The starting design is a 68-residue minibinder with four strands, set against a CBS domain-containing protein from Pseudomonadota. Its first strand runs along a strand near the target's C-terminus, its other strands rest on target helices, and its tail reaches across a target loop. Every structure and binding outcome described here comes from prediction, and none has been measured.

Target sequence: MVSTLHAAGVGTQENRTRRRFMTYTRLPARSLDQNAGLLRPACILPERVGLENPALDVMTDFRRLTAFIATPGDTITQAEERMIRRKVRLLFVMDTLDRVAGLITSTDIQGEKPLKIVQSRGIRRDEVLVADIMTPVDRLEAVDFDDIAHARVGHVLETLKARGRQHALVIEHTEGRQMVRGLLSLSQLCKQLGVTVETTEVADTFLEIEQQLAHV

Starting binder sequence: MKKKKKKFKVASGKIYDADGNEYKMVIIAVADEDVKPEDYFLDAQYLLLYIYDKDGKEVFKARFDNSA

Here is the predicted structure of the unmutated complex.
Amino acid sequence: MVSTLHAAGVGTQENRTRRRFMTYTRLPARSLDQNAGLLRPACILPERVGLENPALDVMTDFRRLTAFIATPGDTITQAEERMIRRKVRLLFVMDTLDRVAGLITSTDIQGEKPLKIVQSRGIRRDEVLVADIMTPVDRLEAVDFDDIAHARVGHVLETLKARGRQHALVIEHTEGRQMVRGLLSLSQLCKQLGVTVETTEVADTFLEIEQQLAHV
Amino acid sequence: MKKKKKKFKVASGKIYDADGNEYKMVIIAVADEDVKPEDYFLDAQYLLLYIYDKDGKEVFKARFDNSA
């Protein structure tokens, strides 16, 4: 019997329906190597994707797009200005050996981390360094590029959900060295999925949000 | 300075599975009040994501509160 007569793995109608939405699983993830580097080329992504699109359609690919960087000794003011100038929300923190030392986001700068440093060290906010508030390399997780290359957009969403992460790194190996090949971003993913601002409500309490959702 | 007040913004859209079934995705971005409203989904302190099927049943729920 040839394969075209019966598709293997096709379940009942109920199984098929449930599988198609809720069959996505997270991709395996690992900690980033201490000596990881960063790839840097240009990238163009599609304006719209669905959950079944290849995961590569939502990955910022550093073989195609330049990632922007900071050093551990930059101030958070310098990093913030660079993000604004380069129109990015994330900088890779690179050490003097061209290794990934960490990651800093606009959320890190805008959050409570700088205030804690100011209070604990008695310094001014403009003296707080990237190294003081960045996510250091030993706390970064990454997904292998080979897994991304065979994955769908739905797998990316489940991968970010697993640890509640707004960003995830994609790695590959070149000459035995782990290299950051790409970036997965929840905000970019949602934009490409076609989420638009239909509602501009601004509320001051979470209770108002829950009540609005309960009436939908 | 005083503790920053949090604000939120809601966005939604329609998404589809491989069979063309329609779902509604709702994203709630929660950010400090000094984040510009146009940046809420880029600079959110955390995001809440819900997906509902055509009958309004919740089929996916997640909270994204780690920047990296």

Binder F64 sits among target L160, K161, G164, R165 and L186, while binder D39 and D43 form salt bridges with target R89. All mutations below are in the binder, and the residues they contact are the target's. Each mutant is compared with the parent sequence, meaning the best design up to that point.

The first mutant changes L to R at position 48, K to D at position 61 and A to D at position 68. Binder L48 grazes target F206, and the backbones of K61 and A68 hydrogen-bond to target K161 and R165, respectively. The mutant is predicted to bind more weakly and is set aside. It has no reliable modelled position on the target, so contacts cannot show which change of charge matters.

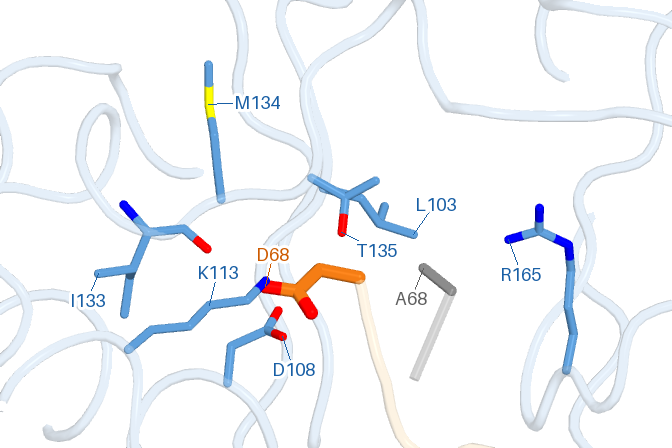
A to D at position 68, overlaid on the parent's pose near target L103, D108, T135 and R165, with the old side chain gray, the new one orange and target residues blue. Dashes in these pictures mark polar contacts in a single prediction; a bond that most other predictions lack is treated as absent in the text.

Next come A to L at position 18, V to D at position 26 and A to T at position 44. Binder A18 and V26 lightly touch target E52 and L213, respectively, and the A44 backbone hydrogen-bonds to target T107 and Q166. Predicted affinity falls, and the parent sequence stays. The placement is uncertain, though aspartate is generally a poor substitute for valine in a strand and may contribute.

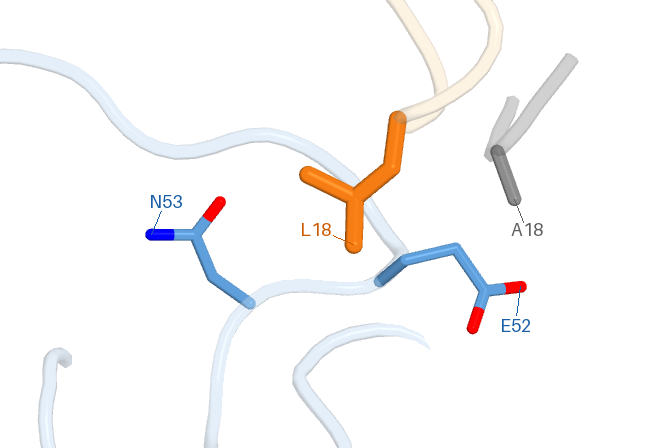
A to L at position 18, beside target E52 and N53.

Another mutant combines G to Y at position 13, D to S at position 43 and F to Q at position 64. Binder G13 brushes target G194 and V195, D43 bonds to target R89 and S106, and F64 occupies the site by target L160 and L186. Predicted binding is far weaker, so these mutations are dropped. No dependable pose emerges. Losing the acid or the aromatic ring could be costly, but the effects cannot be separated.

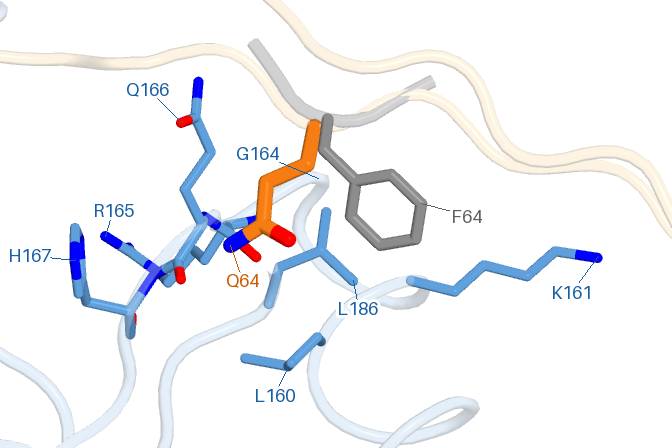
F to Q at position 64, overlaid on the parent's pose among target L160, K161, R165 and L186.

A to I at position 18 is tried with F to L at position 41 and K to S at position 61. Binder A18 lies at the edge of target E52, F41 rests on target V197, and the K61 backbone bonds to target K161. This mutant is predicted to bind more weakly and is not kept. Its position on the target is unresolved, which leaves the cause open.

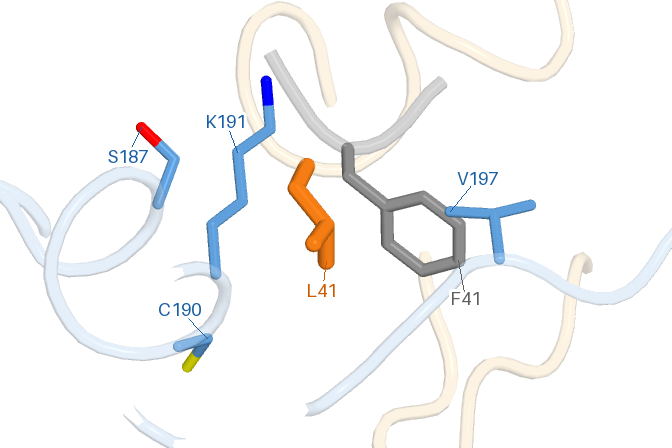
F to L at position 41, with target S187, C190, K191 and V197.

The next mutant has F to V at position 8, A to S at position 18 and S to F at position 67. Binder F8 lies against target V202, A203 and I209, and A18 just reaches target E52. Binder S67 fits against target T105 and T107 and hydrogen-bonds to D108 and H167. Predicted affinity falls sharply, leaving the parent sequence in place. There is no trustworthy pose to inspect, but valine may cover less nonpolar surface, and phenylalanine may crowd the serine's polar site.

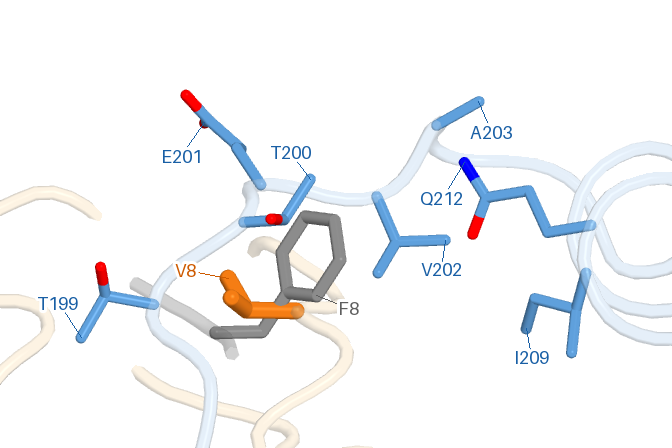
F to V at position 8, near target V202, A203, I209 and Q212.

D to M at position 39, F to I at position 60 and N to L at position 66 come together. Binder D39 pairs with target R89, F60 leans on target L157 and K161, and N66 hydrogen-bonds to the target backbone at R163, G164 and Q166. The mutant is predicted to bind far more weakly and is discarded. Its placement is unclear, though the loss of polar side chains at 39 and 66 is a plausible contributor.

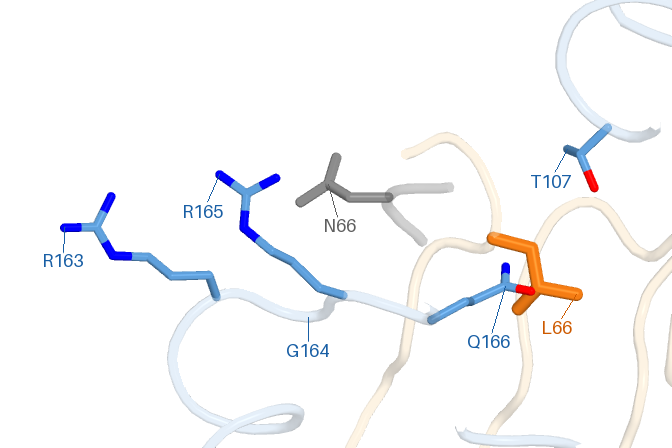
N to L at position 66, overlaid on the parent's pose beside target T107 and R163 to Q166.

A further mutant changes K to L at position 6, D to K at position 43 and R to V at position 63. Binder K6 and R63 have only glancing contact with target A203 and G164, respectively, whereas D43 bonds to target R89 and S106. Predicted affinity falls, and the parent sequence is retained. No pose is reliable, but a lysine at 43 might be repelled by target R89.

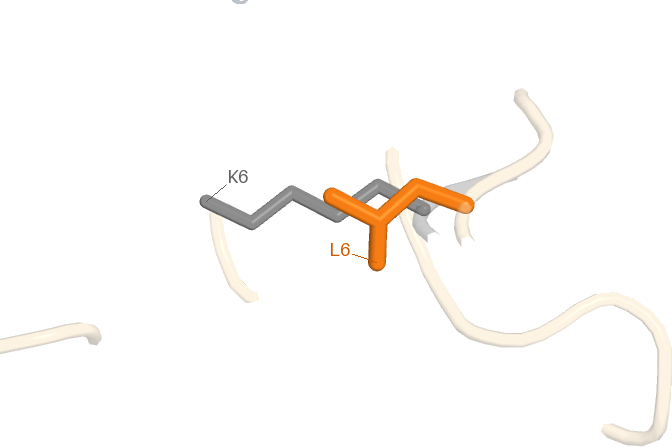
K to L at position 6, with no target residue close enough to draw.

V to I at position 10 is combined with F to Y at position 60 and A to Y at position 68. Binder V10 touches target T199, F60 lies on target L157 and K161, and A68 bonds through its backbone to target R165. The mutant is predicted to bind more tightly and becomes the parent sequence. Binder Y68 now lies against target L103, T135, L140 and R165 and hydrogen-bonds to the backbone of R139 and E141. Binder Y60 adds a hydrogen bond to target E158, and I10 reaches target L213 while pairing its backbone with E198 and T199. Tyrosine probably suits both of its sites by offering a ring for packing and a hydroxyl for polar partners, though no single mutation can take the credit.

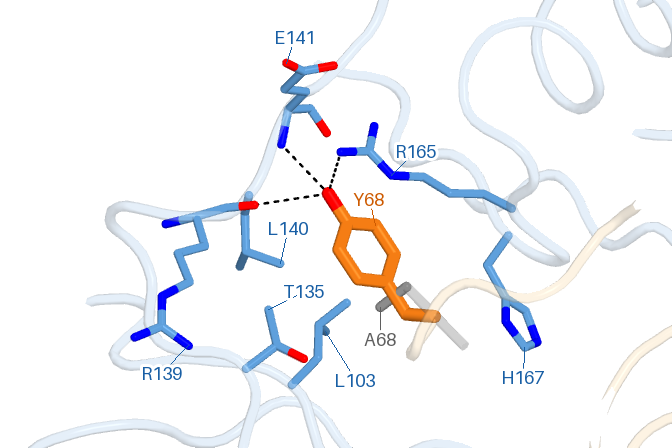
A to Y at position 68, among target L103, T135, R139, L140, E141 and R165.

On that parent sequence come K to Y at position 6, I to V at position 27 and L to D at position 42. Binder K6 pairs its backbone with target A203, I27 contacts target C190 and V195, and L42 rests against target R89. Predicted affinity rises, and all three are carried forward. Binder D42 forms salt bridges with target R89 and K191 and a hydrogen bond with S187. Binder V27 keeps the same partners, while Y6 only skims target E112 in this model. Placing an acid between basic target residues is the likeliest explanation, although it is not tested alone.

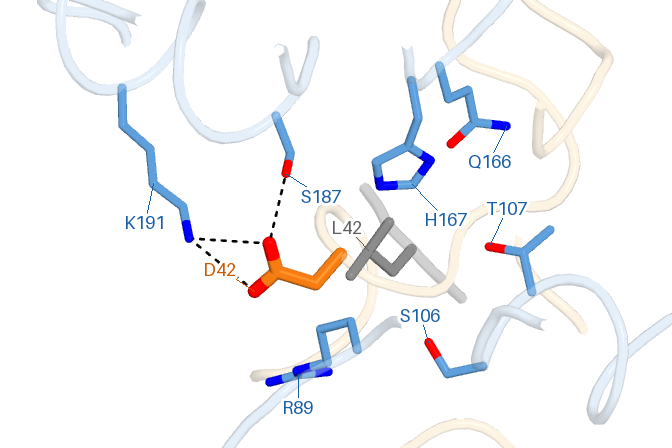
L to D at position 42, with target R89, S187 and K191.

The following mutant has K to Y at position 9, P to F at position 37 and L to I at position 47. Binder K9 touches target V197 and T200, P37 has no consistent partner, and L47 sits against target Q166 and L186. Predicted binding is tighter, making this the parent sequence. Binder Y9 retains only T200, F37 finds no lasting contact, and I47 keeps its neighbours, so the local contacts do not explain the gain. Elsewhere, binder K3 gains a salt bridge with target D204 and K5 meets target V202, while D39 loses its bridge to target R89.

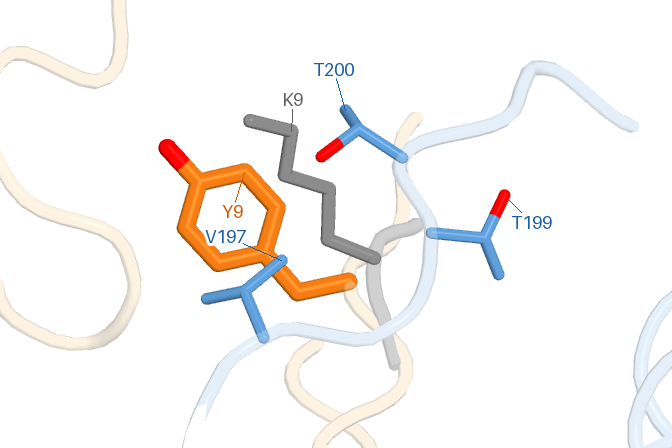
K to Y at position 9, beside target V197, T199 and T200.

A to Q at position 11, D to S at position 43 and F to E at position 64 are tried next. Binder A11 lies loosely along target V195 to E198, D43 bonds to target R89 and S106, and F64 fills its site by target L160 and L186. Predicted affinity falls steeply, and the mutations are dropped. The complex has no dependable pose. A charge among those leucines would probably be unfavourable, and losing the acid at 43 may add to the cost.

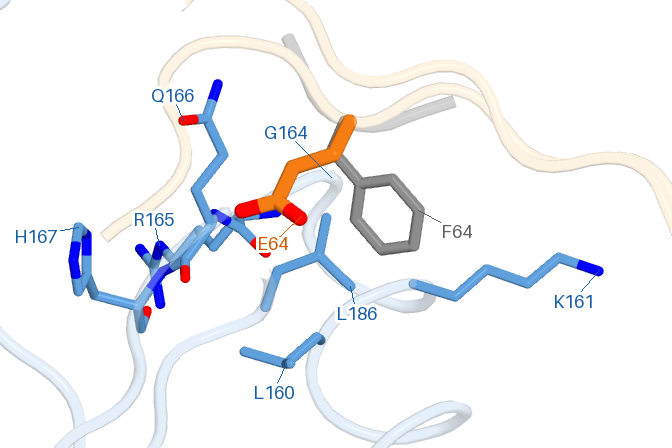
F to E at position 64, overlaid on the parent's pose among target L160, K161, R165 and L186.

Another mutant carries I to M at position 28, E to R at position 38 and F to L at position 64. Binder I28 contacts target L213, E38 lies against target R89, and F64 contacts target L160, K161, G164, R165 and L186. It is predicted to bind much more weakly, so the parent sequence stands. Binder L64 keeps the same neighbours and M28 touches target I209 and L213, but R38 brings a positive charge close to target R89. Repulsion there, a less complete fit by leucine, or both may be responsible.

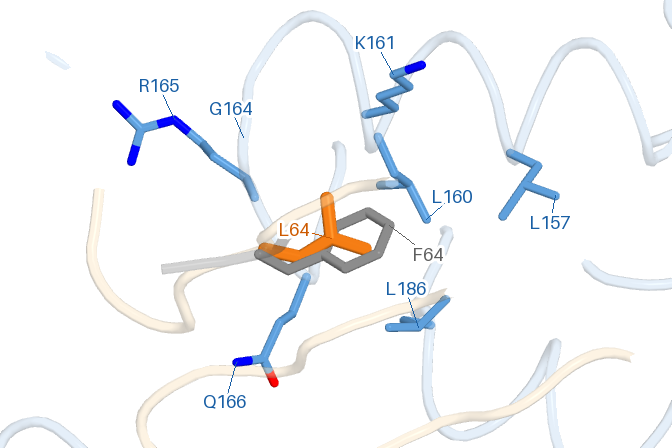
F to L at position 64, with target L157, L160, K161, R165 and L186.

V to L at position 27 comes with E to R at position 38 and Y to Q at position 68. Binder V27 touches target V195, E38 touches target R89, and Y68 nestles among target L103, T135, L140, R165 and L169. Predicted affinity falls by a large margin, and none is kept. Binder Q68 rests only on target R139, R38 again approaches target R89, and L27 shifts to target C190. Binder N66 also loses its backbone bond to target G164, suggesting a loosened tail on top of the charge repulsion.

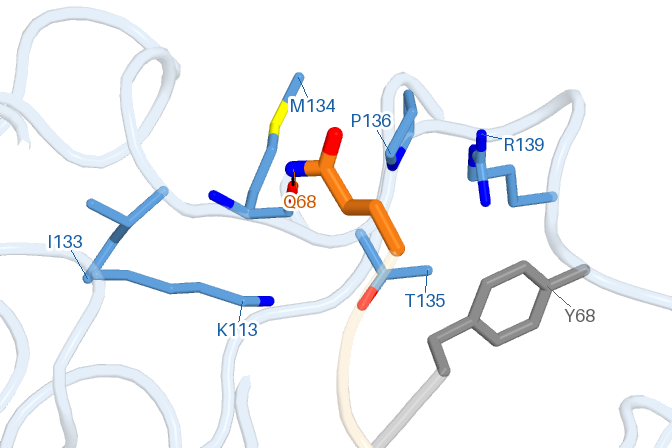
Y to Q at position 68, with the parent overlaid on the mutant's pose near target T135, P136 and R139.

The next combination is E to K at position 33, D to E at position 39 and Y to Q at position 68. Binder E33 contacts target V202, D39 now pairs with target K191, and Y68 occupies the site by target L103 and L140. Predicted binding is far weaker, and the parent sequence remains. Binder K33 has no stable partner, E39 pairs with target R89, and Q68 merely grazes target K113. Binder N66 loses backbone bonds to target G164 and Q166. A similar loss without R38 strengthens the inference that glutamine anchors the tail poorly.

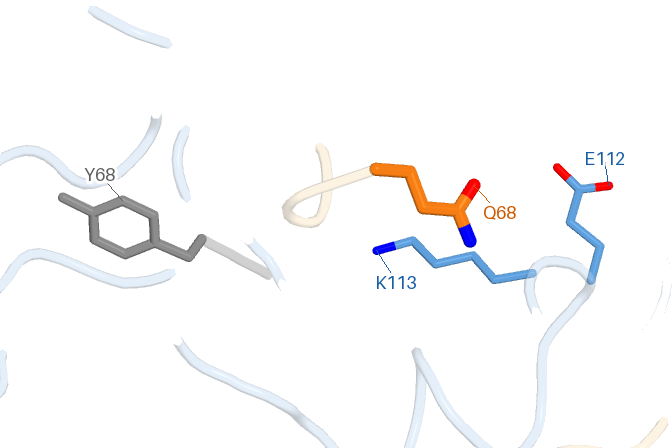
Y to Q at position 68, with the parent overlaid on the mutant's pose near target E112 and K113.

K to R at position 7 is tried with A to P at position 44 and A to S at position 62. Binder K7 brushes target T200 to V202, the A44 backbone bonds to target T107 and Q166, and A62 rests on target K161. Predicted affinity falls, and the mutant is set aside. Binder P44 loses the T107 bond, plausibly because proline has no backbone NH to donate. Binder S62 no longer holds contact with K161, R7 changes little, and the bridge from binder K3 to target D204 disappears.

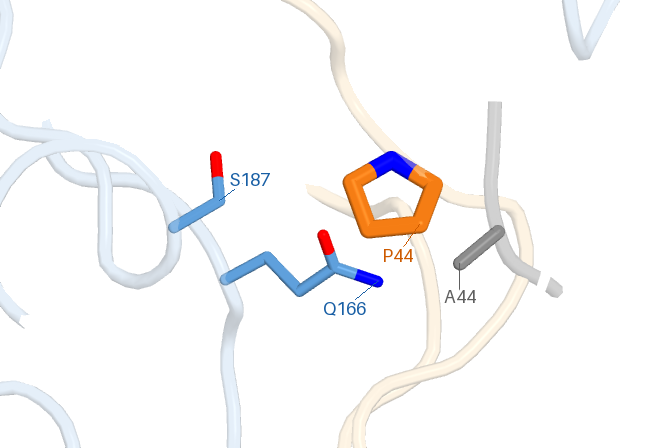
A to P at position 44, beside target Q166 and S187.

F to K at position 8, Q to D at position 45 and Y to L at position 68 form another mutant. Binder F8 contacts target E201, A203, I209 and Q212, Q45 skims target T107 and Q166, and Y68 sits by target L103 and L140. Predicted affinity is about unchanged, and the parent sequence is kept. Binder K8 retains backbone pairing with target E201, adds a salt bridge to it and hydrogen-bonds to Q212. Binder L68 lies against target L103, T105 and T135, and D45 stays peripheral. Leucine may preserve enough nonpolar contact to hold the tail, or gains at position 8 may offset a loss.

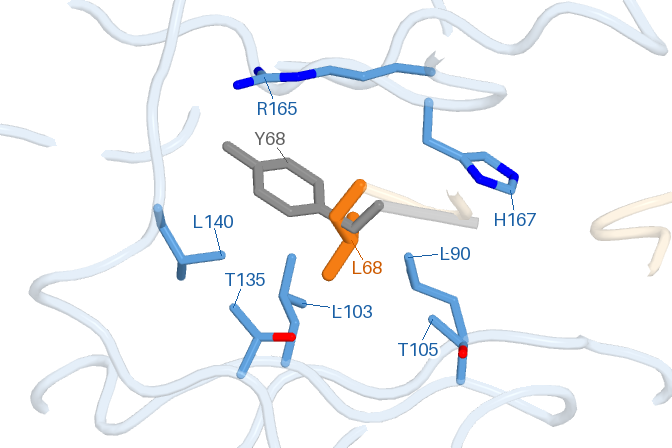
Y to L at position 68, among target L103, T105, T135, L140 and R165.

The best design overall carries Y6, Y9, I10, V27, F37, D42, I47, Y60 and Y68. It is predicted to bind far more tightly than the starting design, and its interface is modelled with confidence.

Final binder sequence: MKKKKYKFYIASGKIYDADGNEYKMVVIAVADEDVKFEDYFDDAQYILLYIYDKDGKEVYKARFDNSY

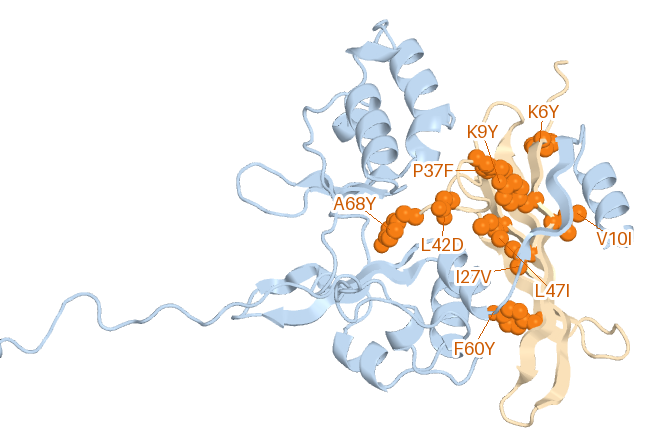
The whole final complex, with the target pale blue, the binder pale orange and side chains that differ from the start as orange spheres.

Against this target, the predictions favor large side chains with nonpolar surface at binder positions 64 and 68, bearing in mind that every mutation is tested alongside others. Phenylalanine is preferred at 64, by target L160 and L186, since mutants with glutamine, glutamate or even leucine there all fare far worse. Tyrosine suits 68, by target L103, T135 and L140, where leucine may be tolerated and glutamine and aspartate appear only in poorer mutants. Between these anchors, binder N66 and S67 hydrogen-bond to the target, and nearby Y60 combines packing with a bond to target E158.

The predictions also favor an acidic binder loop at positions 38, 39, 42 and 43, facing target R89 and K191. Individual salt bridges shift between models, so the overall negative charge may matter more than any one pair. The first strand should keep its backbone pairing along target T196 to A203, with a nonpolar side chain such as isoleucine at 10, while position 8 seems able to take phenylalanine or lysine. The changes to avoid are positive charge at 38 or 43, proline at 44, and bulky nonpolar replacements for the polar residues at 66 and 67.